User: The target is a bacterial transcriptional regulator, possibly a single domain of it.

Target sequence: MVKRTPKRRSIIKTVDEEYKLTKPRKGAKLRREVWQSEDGEVVRYNLAYINHRICGRDNGRVLGYDNSHEGHHRHFMGSVEPVLFDSYETIVQRFEDEPAGMWRKEDEQAKSQGYRGHRNR

Starting nanobody, numbered sequentially: QVQLVESGGGLVQPGGSLRLSCVASGFTFISLGTNWFRQAPGKEREFVAGVRLLSGSTYYADSVKGRFTVSRDDAKNTVYLQMNSLKPEDTGVYYCKRTDISTGEDLWGQGTQVTVSS

In silico complex, binder last:
């Protein structure tokens, strides 16, 4: 039994991943950051797909999920909206599934001039 | 050069088992998951099973639930499909697929033949 418990460090960054895209979308990246309490609860997270050629706003965030600004938010092409939170696992699955749906629709090859969306918003 | 290569197919009797492998090689492209598909003679290619990269969750077509299991070995960059209690209707060419996160385009392997027959 450990007698000393430094309470001020009850939240630890447990995941810090970055995947750089090197193919036709060089410069884009996938980012995942997770902070957990000592009991394993996810307290903070940041999931981001960043591609400045597609999105010139929101620091290039094409799609993202985070809870760093009071509540849970989805970032999409410069827009930010609250999202209903069920669990971190559900959020990760949404983040993993949404890009595939977007690219399936883009099979029409309509993305020739960079990003589409909420430049003014 | 990025490749997906399936292996482990073969001829097996009904009720038998096979383990397929999907090895990714020569690469650095990022994919959010690996999916297995199959195409039976005279039929359309259909989804079988998959595993997600970040969550690690697995998901299955109804026709294979309880009989097939997806697993992975990240050190070998390999995804497995364990097929148990095989039936003649499982016969077909099995493909693995990954989707390049940067383009949304699919990369398919060449396929491995599975034949379930007396």
């Amino acid at each position: 039994m450990v007698k000393r418990t430094p309470k001020r460090r009850s939240i630890i960054k447990t995941v810090d991943e970055e995947y750089k895209l090197t193919k036709p979308r060089k410069g884009a990246k996938l980012r995942r950051e997770v902070w957990q309490s000592e009991d394993g609860e996810v307290v903070r997270y940041n999931l981001a797909y960043i591609n400045h050629r597609i999105c010139g706003r929101d620091n290039g965030r094409v799609l993202g999920y985070d809870n760093s600004h009071e509540g849970h938010h989805r970032h999409f092409m410069g827009s930010v909206e609250p999202v209903l939170f069920d669990s971190y696992e559900t959020i990760v699955q949404r983040f993993e599934d949404e890009p595939a749906g977007m690219w399936r629709k883009e099979d029409e090859q309509a993305k020739s001039q960079g990003y589409r969306g909420h430049r003014n918003r | 050069q990025v490749q997906l290569v399936e292996s482990g197919g073969g001829l097996v009797q009904p009720g038998g088992s096979l383990r397929l492998s999907c090895v990714a090689s020569g690469f650095t492209f990022i994919s959010l998951g690996t999916n297995w598909f199959r195409q039976a003679p005279g039929k359309e290619r259909e989804f079988v099973a998959g595993v997600r990269l970040l969550s690690g969750s697995t998901y299955y077509a109804d026709s294979v639930k309880g009989r097939f299991t997806v697993s992975r070995d990240d050190a070998k960059n390999t995804v497995y499909l364990q097929m148990n209690s095989l039936k003649p209707e499982d016969t077909g060419v099995y493909y693995c697929k990954r989707t390049d996160i940067s383009t949304g385009e699919d990369l398919w392997g060449q396929g491995t033949q599975v034949t379930v027959s007396s």

Reply: Every structure and outcome here is a computed prediction, and none is a laboratory measurement.

User: What does changing the binder's serine 102 to glutamine do in CDR3?

Reply: It comes out behind in the prediction. Ser102 lies against target Leu21 and makes a backbone hydrogen bond with Arg25. The variant has no reliable placement, so the cause is unclear.

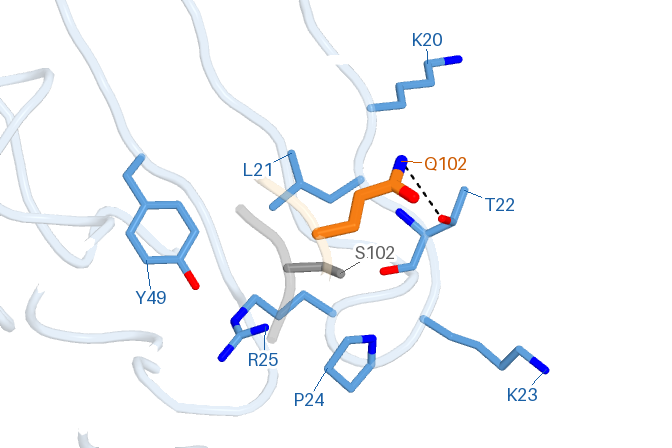
Serine 102 to glutamine near target Leu21 and Arg25, with the old side chain gray, the new orange and target residues blue. The close-ups each come from a single predicted structure, whose polar contacts are dashed; only those that persist from model to model count as bonds in the text.

User: What about leucine 53 to phenylalanine, leucine 54 to asparagine and serine 102 to arginine together?

Reply: Predicted affinity falls sharply. Both CDR2 leucines make backbone hydrogen bonds with target Glu96, and Leu54 rests against Arg32, Val92, Phe95 and Glu96. Polar asparagine may suit that partly oily patch poorly, but no dependable pose emerges and no substitution can be singled out.

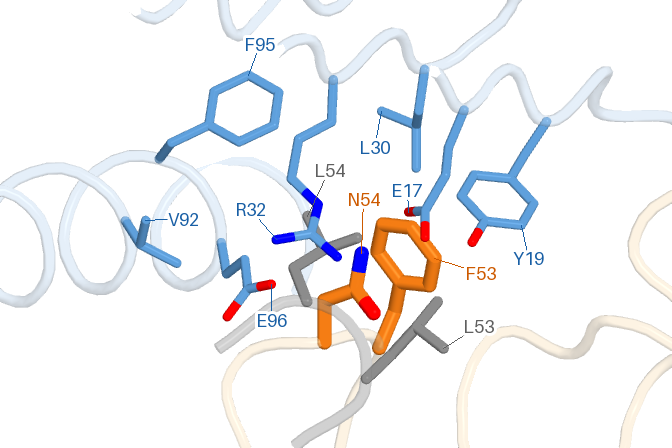
Leucine 53 to phenylalanine and leucine 54 to asparagine near target Arg32, Phe95 and Glu96.

User: And glycine 33 to leucine, isoleucine 101 to leucine and serine 102 to glutamine?

Reply: This comes out far ahead in the prediction and becomes the parent. The binder shifts, and CDR1's Leu33 reaches target Glu96, where glycine had no steady contact. Leu101 trades packing on target Leu21 and Trp103 for Leu30, Tyr49 and Pro99, with backbone hydrogen bonds to Tyr49 and Trp103. Gln102 lies against target Leu21, Arg25 and Ala28. Added hydrophobic contact may help, though neither leucine is tested alone.

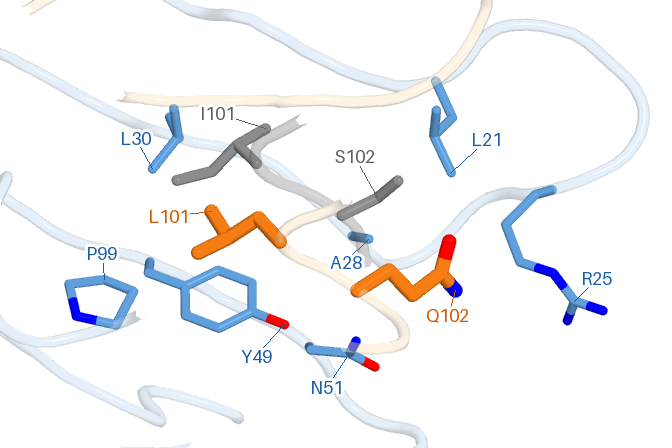
Isoleucine 101 to leucine and serine 102 to glutamine near target Leu21, Leu30 and Tyr49.

User: How does tyrosine 59 to alanine fare in CDR2?

Reply: It lands far behind in the prediction, without a credible pose. The binder's Tyr59 has no steady target contact, so the interface offers no explanation.

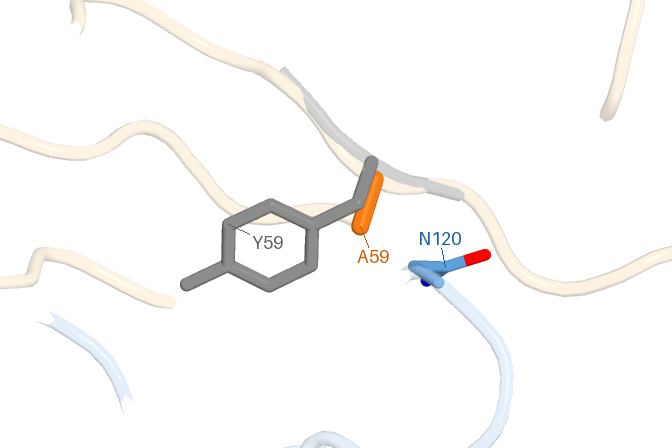
Tyrosine 59 to alanine near target Asn120, with the variant overlaid on the parent's pose.

User: What happens with isoleucine 30 to leucine in CDR1?

Reply: Predicted affinity rises, and Leu30 is carried forward. It keeps isoleucine's contacts with target Tyr19, Lys29 and Leu30 and adds Ala28, while the binder's Leu101 leaves Pro99 as the pose moves. Branching farther from the backbone may fit this surface better.

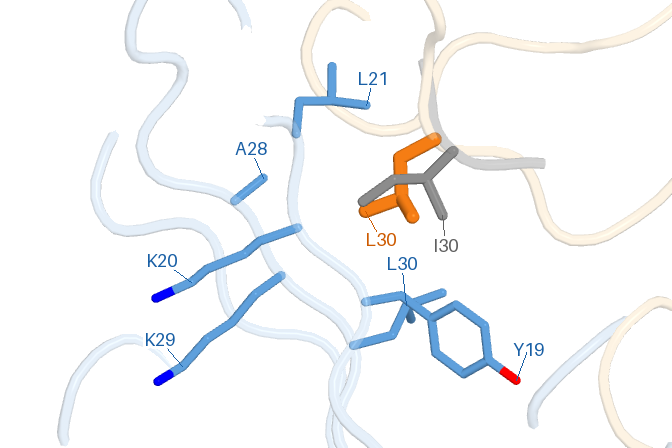
Isoleucine 30 to leucine beside target Tyr19, Ala28, Lys29 and Leu30.

User: And serine 57 to tryptophan in CDR2?

Reply: Predicted affinity falls steeply, and the placement becomes uncertain. Ser57 hydrogen-bonds to target Gln93, and a bulky ring probably cannot reproduce that close polar contact.

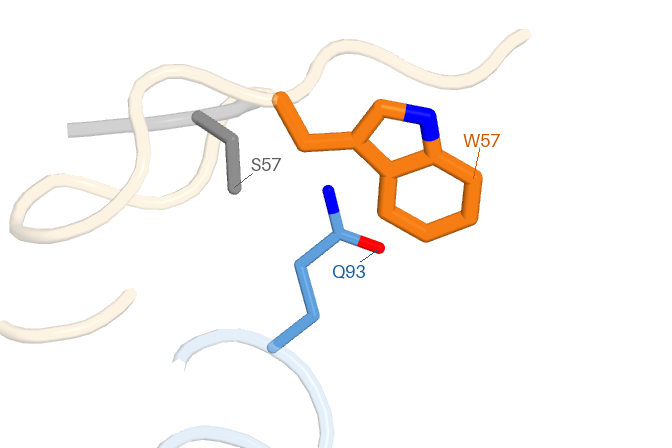
Serine 57 to tryptophan beside target Gln93.

User: What does threonine 103 to leucine do in CDR3?

Reply: It comes out behind in the prediction. Threonine only grazes target Arg53 and Trp103, and leucine merely brushes the loop from Thr22 to Arg25. In the shifted pose, the binder's Gln102 gains backbone hydrogen bonds with target Thr22, and Leu101 gains Tyr19 but loses Tyr49. The largely polar loop may offer leucine little to bury against.

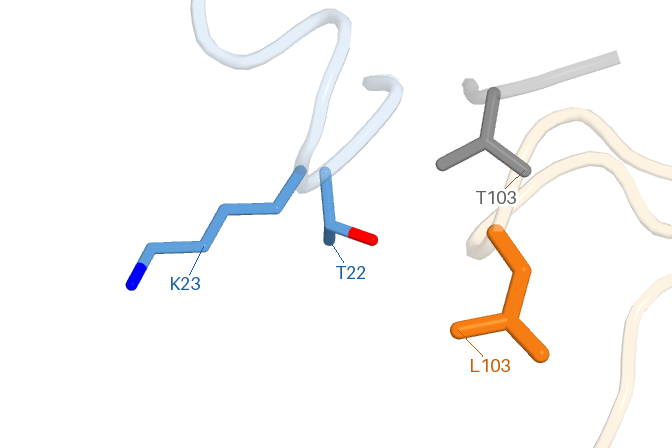
Threonine 103 to leucine near target Thr22 and Lys23, with the parent overlaid on the new pose.

User: Suppose the next step takes glutamine 102 to serine.

Reply: Predicted affinity falls. Gln102 rests on target Leu21 and Ala28 and makes a backbone hydrogen bond with Arg53, whereas serine only skims them in an altered pose. Glutamine's reach seems useful in this parent, although it trailed serine in the starting design.

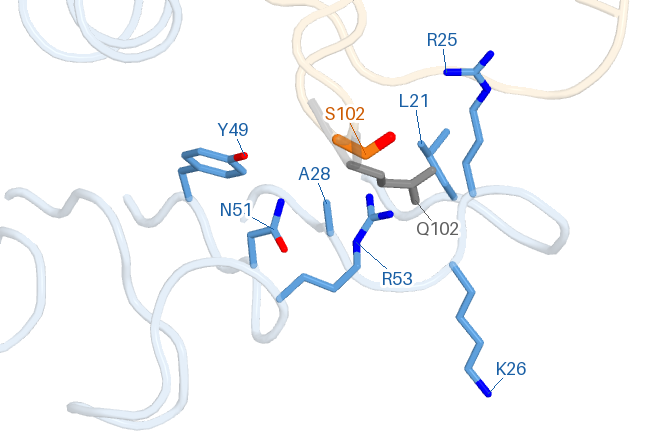
Glutamine 102 to serine near target Leu21, Ala28 and Arg53.

User: What about phenylalanine 29 to tyrosine, leucine 33 to glutamine and leucine 101 to glycine?

Reply: They come out far behind in the prediction, with no settled pose. In the parent, Phe29 grazes target Leu21, Leu33 meets Glu96, and Leu101 sits against target Leu30 and Tyr49. Losing hydrophobic packing is a plausible cause, but the effects cannot be separated.

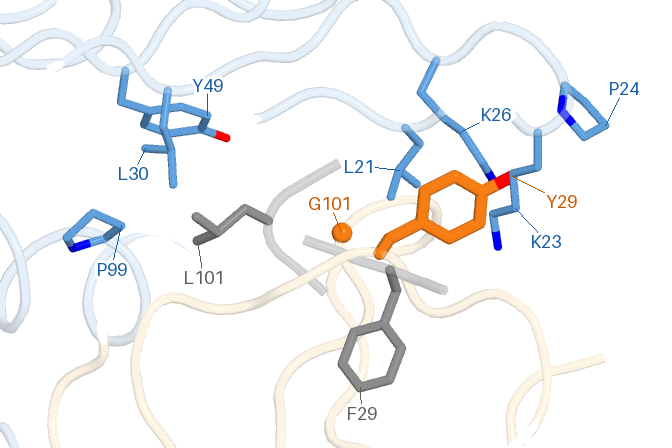
Phenylalanine 29 to tyrosine and leucine 101 to glycine near target Leu21, Leu30 and Tyr49, overlaid on the parent's pose.

User: How does arginine 52 to leucine fare in CDR2?

Reply: Predicted affinity falls a long way, and no trustworthy pose remains. Arg52 lies along target Gln93 and Glu96 and forms a salt bridge with Asp97. Leucine lacks the positive charge that probably suits this acidic helix.

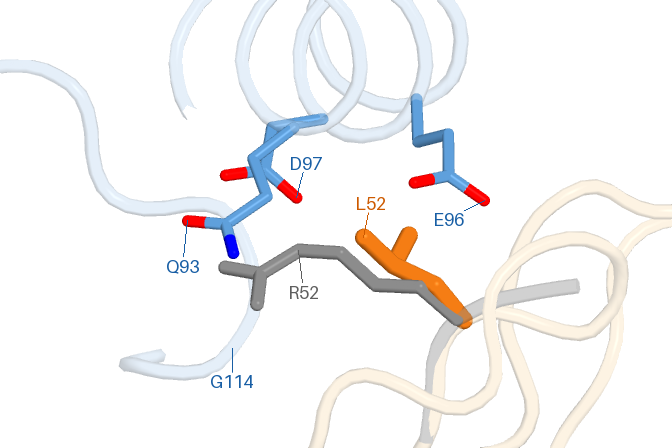
Arginine 52 to leucine near target Gln93, Glu96 and Asp97, overlaid on the parent's pose.

User: And serine 55 to histidine in the same loop?

Reply: That ends up far behind in the prediction. Ser55 tucks against target Val92 and hydrogen-bonds to Glu96 through both backbone and side chain. Histidine leaves the placement unresolved, perhaps because the spot is too tight.

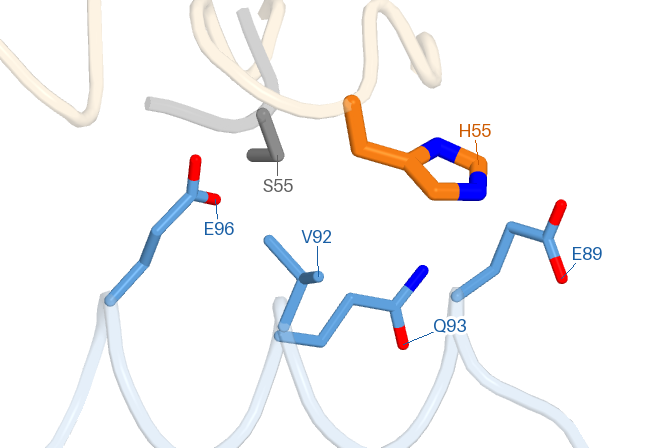
Serine 55 to histidine beside target Val92 and Glu96.

User: What about leucine 32 to phenylalanine, leucine 54 to tyrosine and glutamine 102 to serine?

Reply: Predicted affinity falls sharply. Phe32 adds target Phe95 to leucine's contacts with Leu30, Glu96 and Pro99, but Tyr54 loses Leu54's packing on target Tyr19 and Phe95. Ser102 keeps target Leu21, drops Ala28 and swaps Arg53 for Arg25 as its hydrogen-bond partner. The rings may force the accompanying shift in pose, though serine alone already trails the parent.

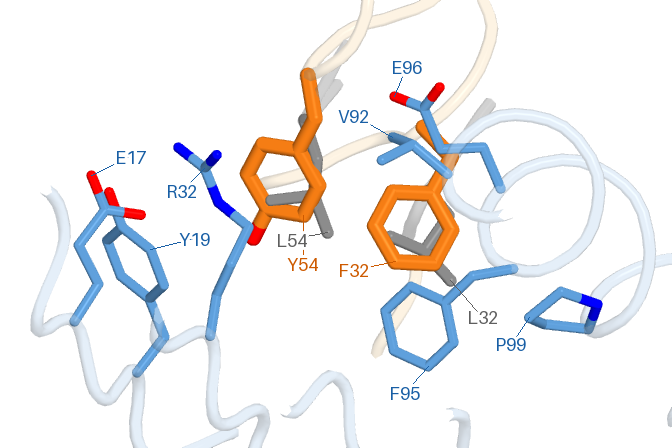
Leucine 32 to phenylalanine and leucine 54 to tyrosine near target Tyr19, Phe95 and Glu96.

User: What does tyrosine 59 to histidine do?

Reply: It comes out far behind in the prediction. Neither side chain touches the target steadily, yet the pose moves and the binder's Leu33 loses target Glu96. Since alanine also fares poorly, Tyr59 may support CDR2's shape.

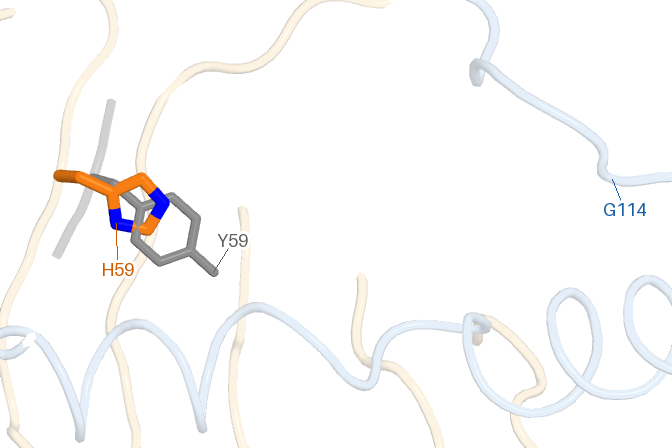
Tyrosine 59 to histidine near target Gly114.

User: And glutamate 105 to serine in CDR3?

Reply: Predicted affinity rises, making this the parent. Glutamate has no steady contact, whereas Ser105 hydrogen-bonds to target Arg25 and Asp107. Removing a negative charge may ease the approach to Asp107. The binder also resettles, with Leu32 moving from target Pro99 to Trp103 and Leu33 from Glu96 to Ala100.

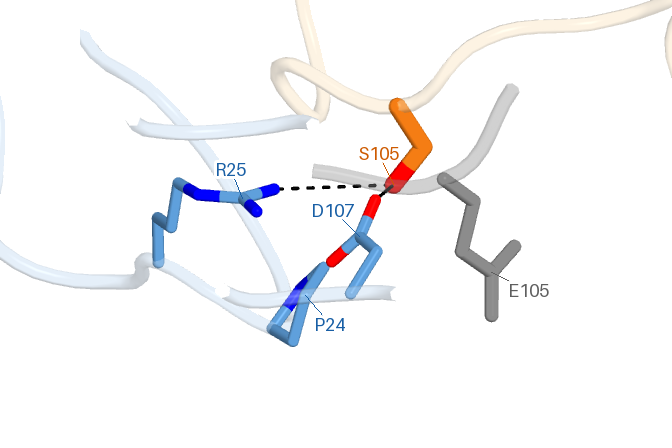
Glutamate 105 to serine near target Arg25 and Asp107, with the parent overlaid on the new pose.

User: How does serine 55 to threonine fare?

Reply: It finishes far behind in the prediction, with no convincing pose. Threonine keeps the hydroxyl that Ser55 offers target Glu96 but adds a methyl group. Together with histidine, this suggests little spare room beside target Val92.

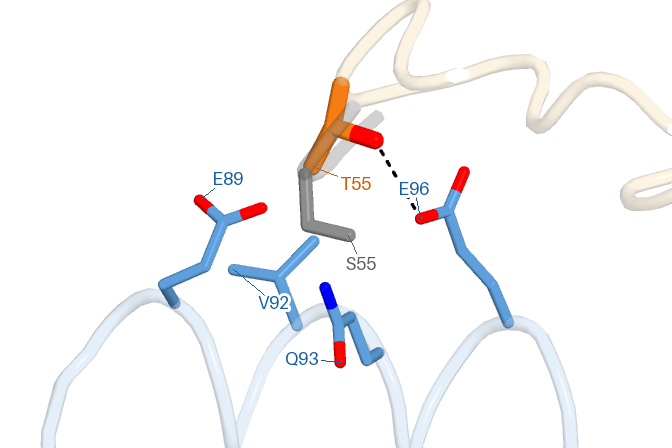
Serine 55 to threonine beside target Val92 and Glu96.

User: What about glycine 104 to alanine in CDR3?

Reply: Predicted affinity falls steeply. Glycine lightly touches target Leu21, Arg25, Trp103 and Asp107, while alanine presses against Trp103 and makes a backbone hydrogen bond with it. However, the pose shifts, and the binder's Leu32, Leu33 and Ser57 lose their packing on target Trp103, Ala100 and Gln93, respectively. The loop may need glycine's flexibility or small size.

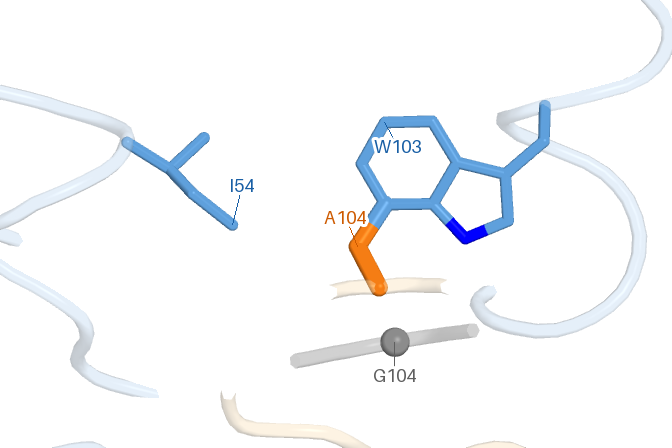
Glycine 104 to alanine near target Ile54 and Trp103, with the parent overlaid on the new pose.

User: Which design is best overall?

Reply: The one carrying isoleucine 30 to leucine, glycine 33 to leucine, isoleucine 101 to leucine, serine 102 to glutamine and glutamate 105 to serine. It is far ahead of the start in the prediction, with a confidently modelled interface.

Final sequence: QVQLVESGGGLVQPGGSLRLSCVASGFTFLSLLTNWFRQAPGKEREFVAGVRLLSGSTYYADSVKGRFTVSRDDAKNTVYLQMNSLKPEDTGVYYCKRTDLQTGSDLWGQGTQVTVSS

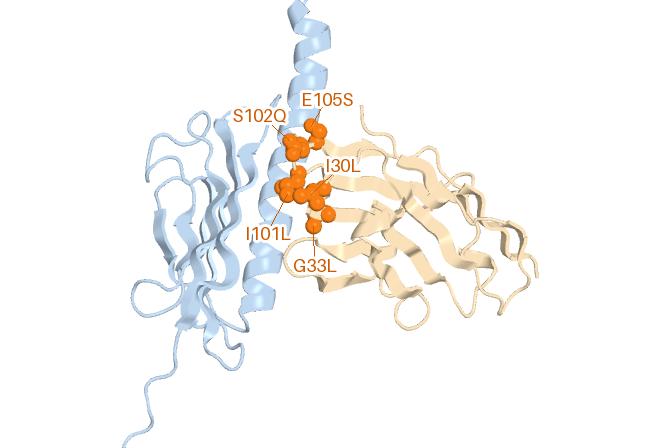
The final complex, with the target pale blue, the binder pale orange and side chains that differ from the start as orange spheres.

User: What does this target want from a binder?

Reply: The predictions favor leaving CDR2 intact along the target's acidic helix: positive Arg52 for Asp97, small Ser55 for Glu96 and Ser57 for Gln93, with Leu54 against Tyr19 and Phe95. They also favor leucines at binder positions 30, 32, 33 and 101, covering target Tyr19, Leu30, Ala100 and Trp103, although only position 30 is tested alone.

In CDR3 they favor polar Gln102, Thr103 and Ser105 along the target loop from Thr22 to Arg25, with the binder's Asp106 paired to target Arg104. They disfavor extra bulk at binder positions 55, 57 and 104, leucine at 103, glutamate at 105, and losing Arg52 or Tyr59, even though that tyrosine makes no steady contact with the target.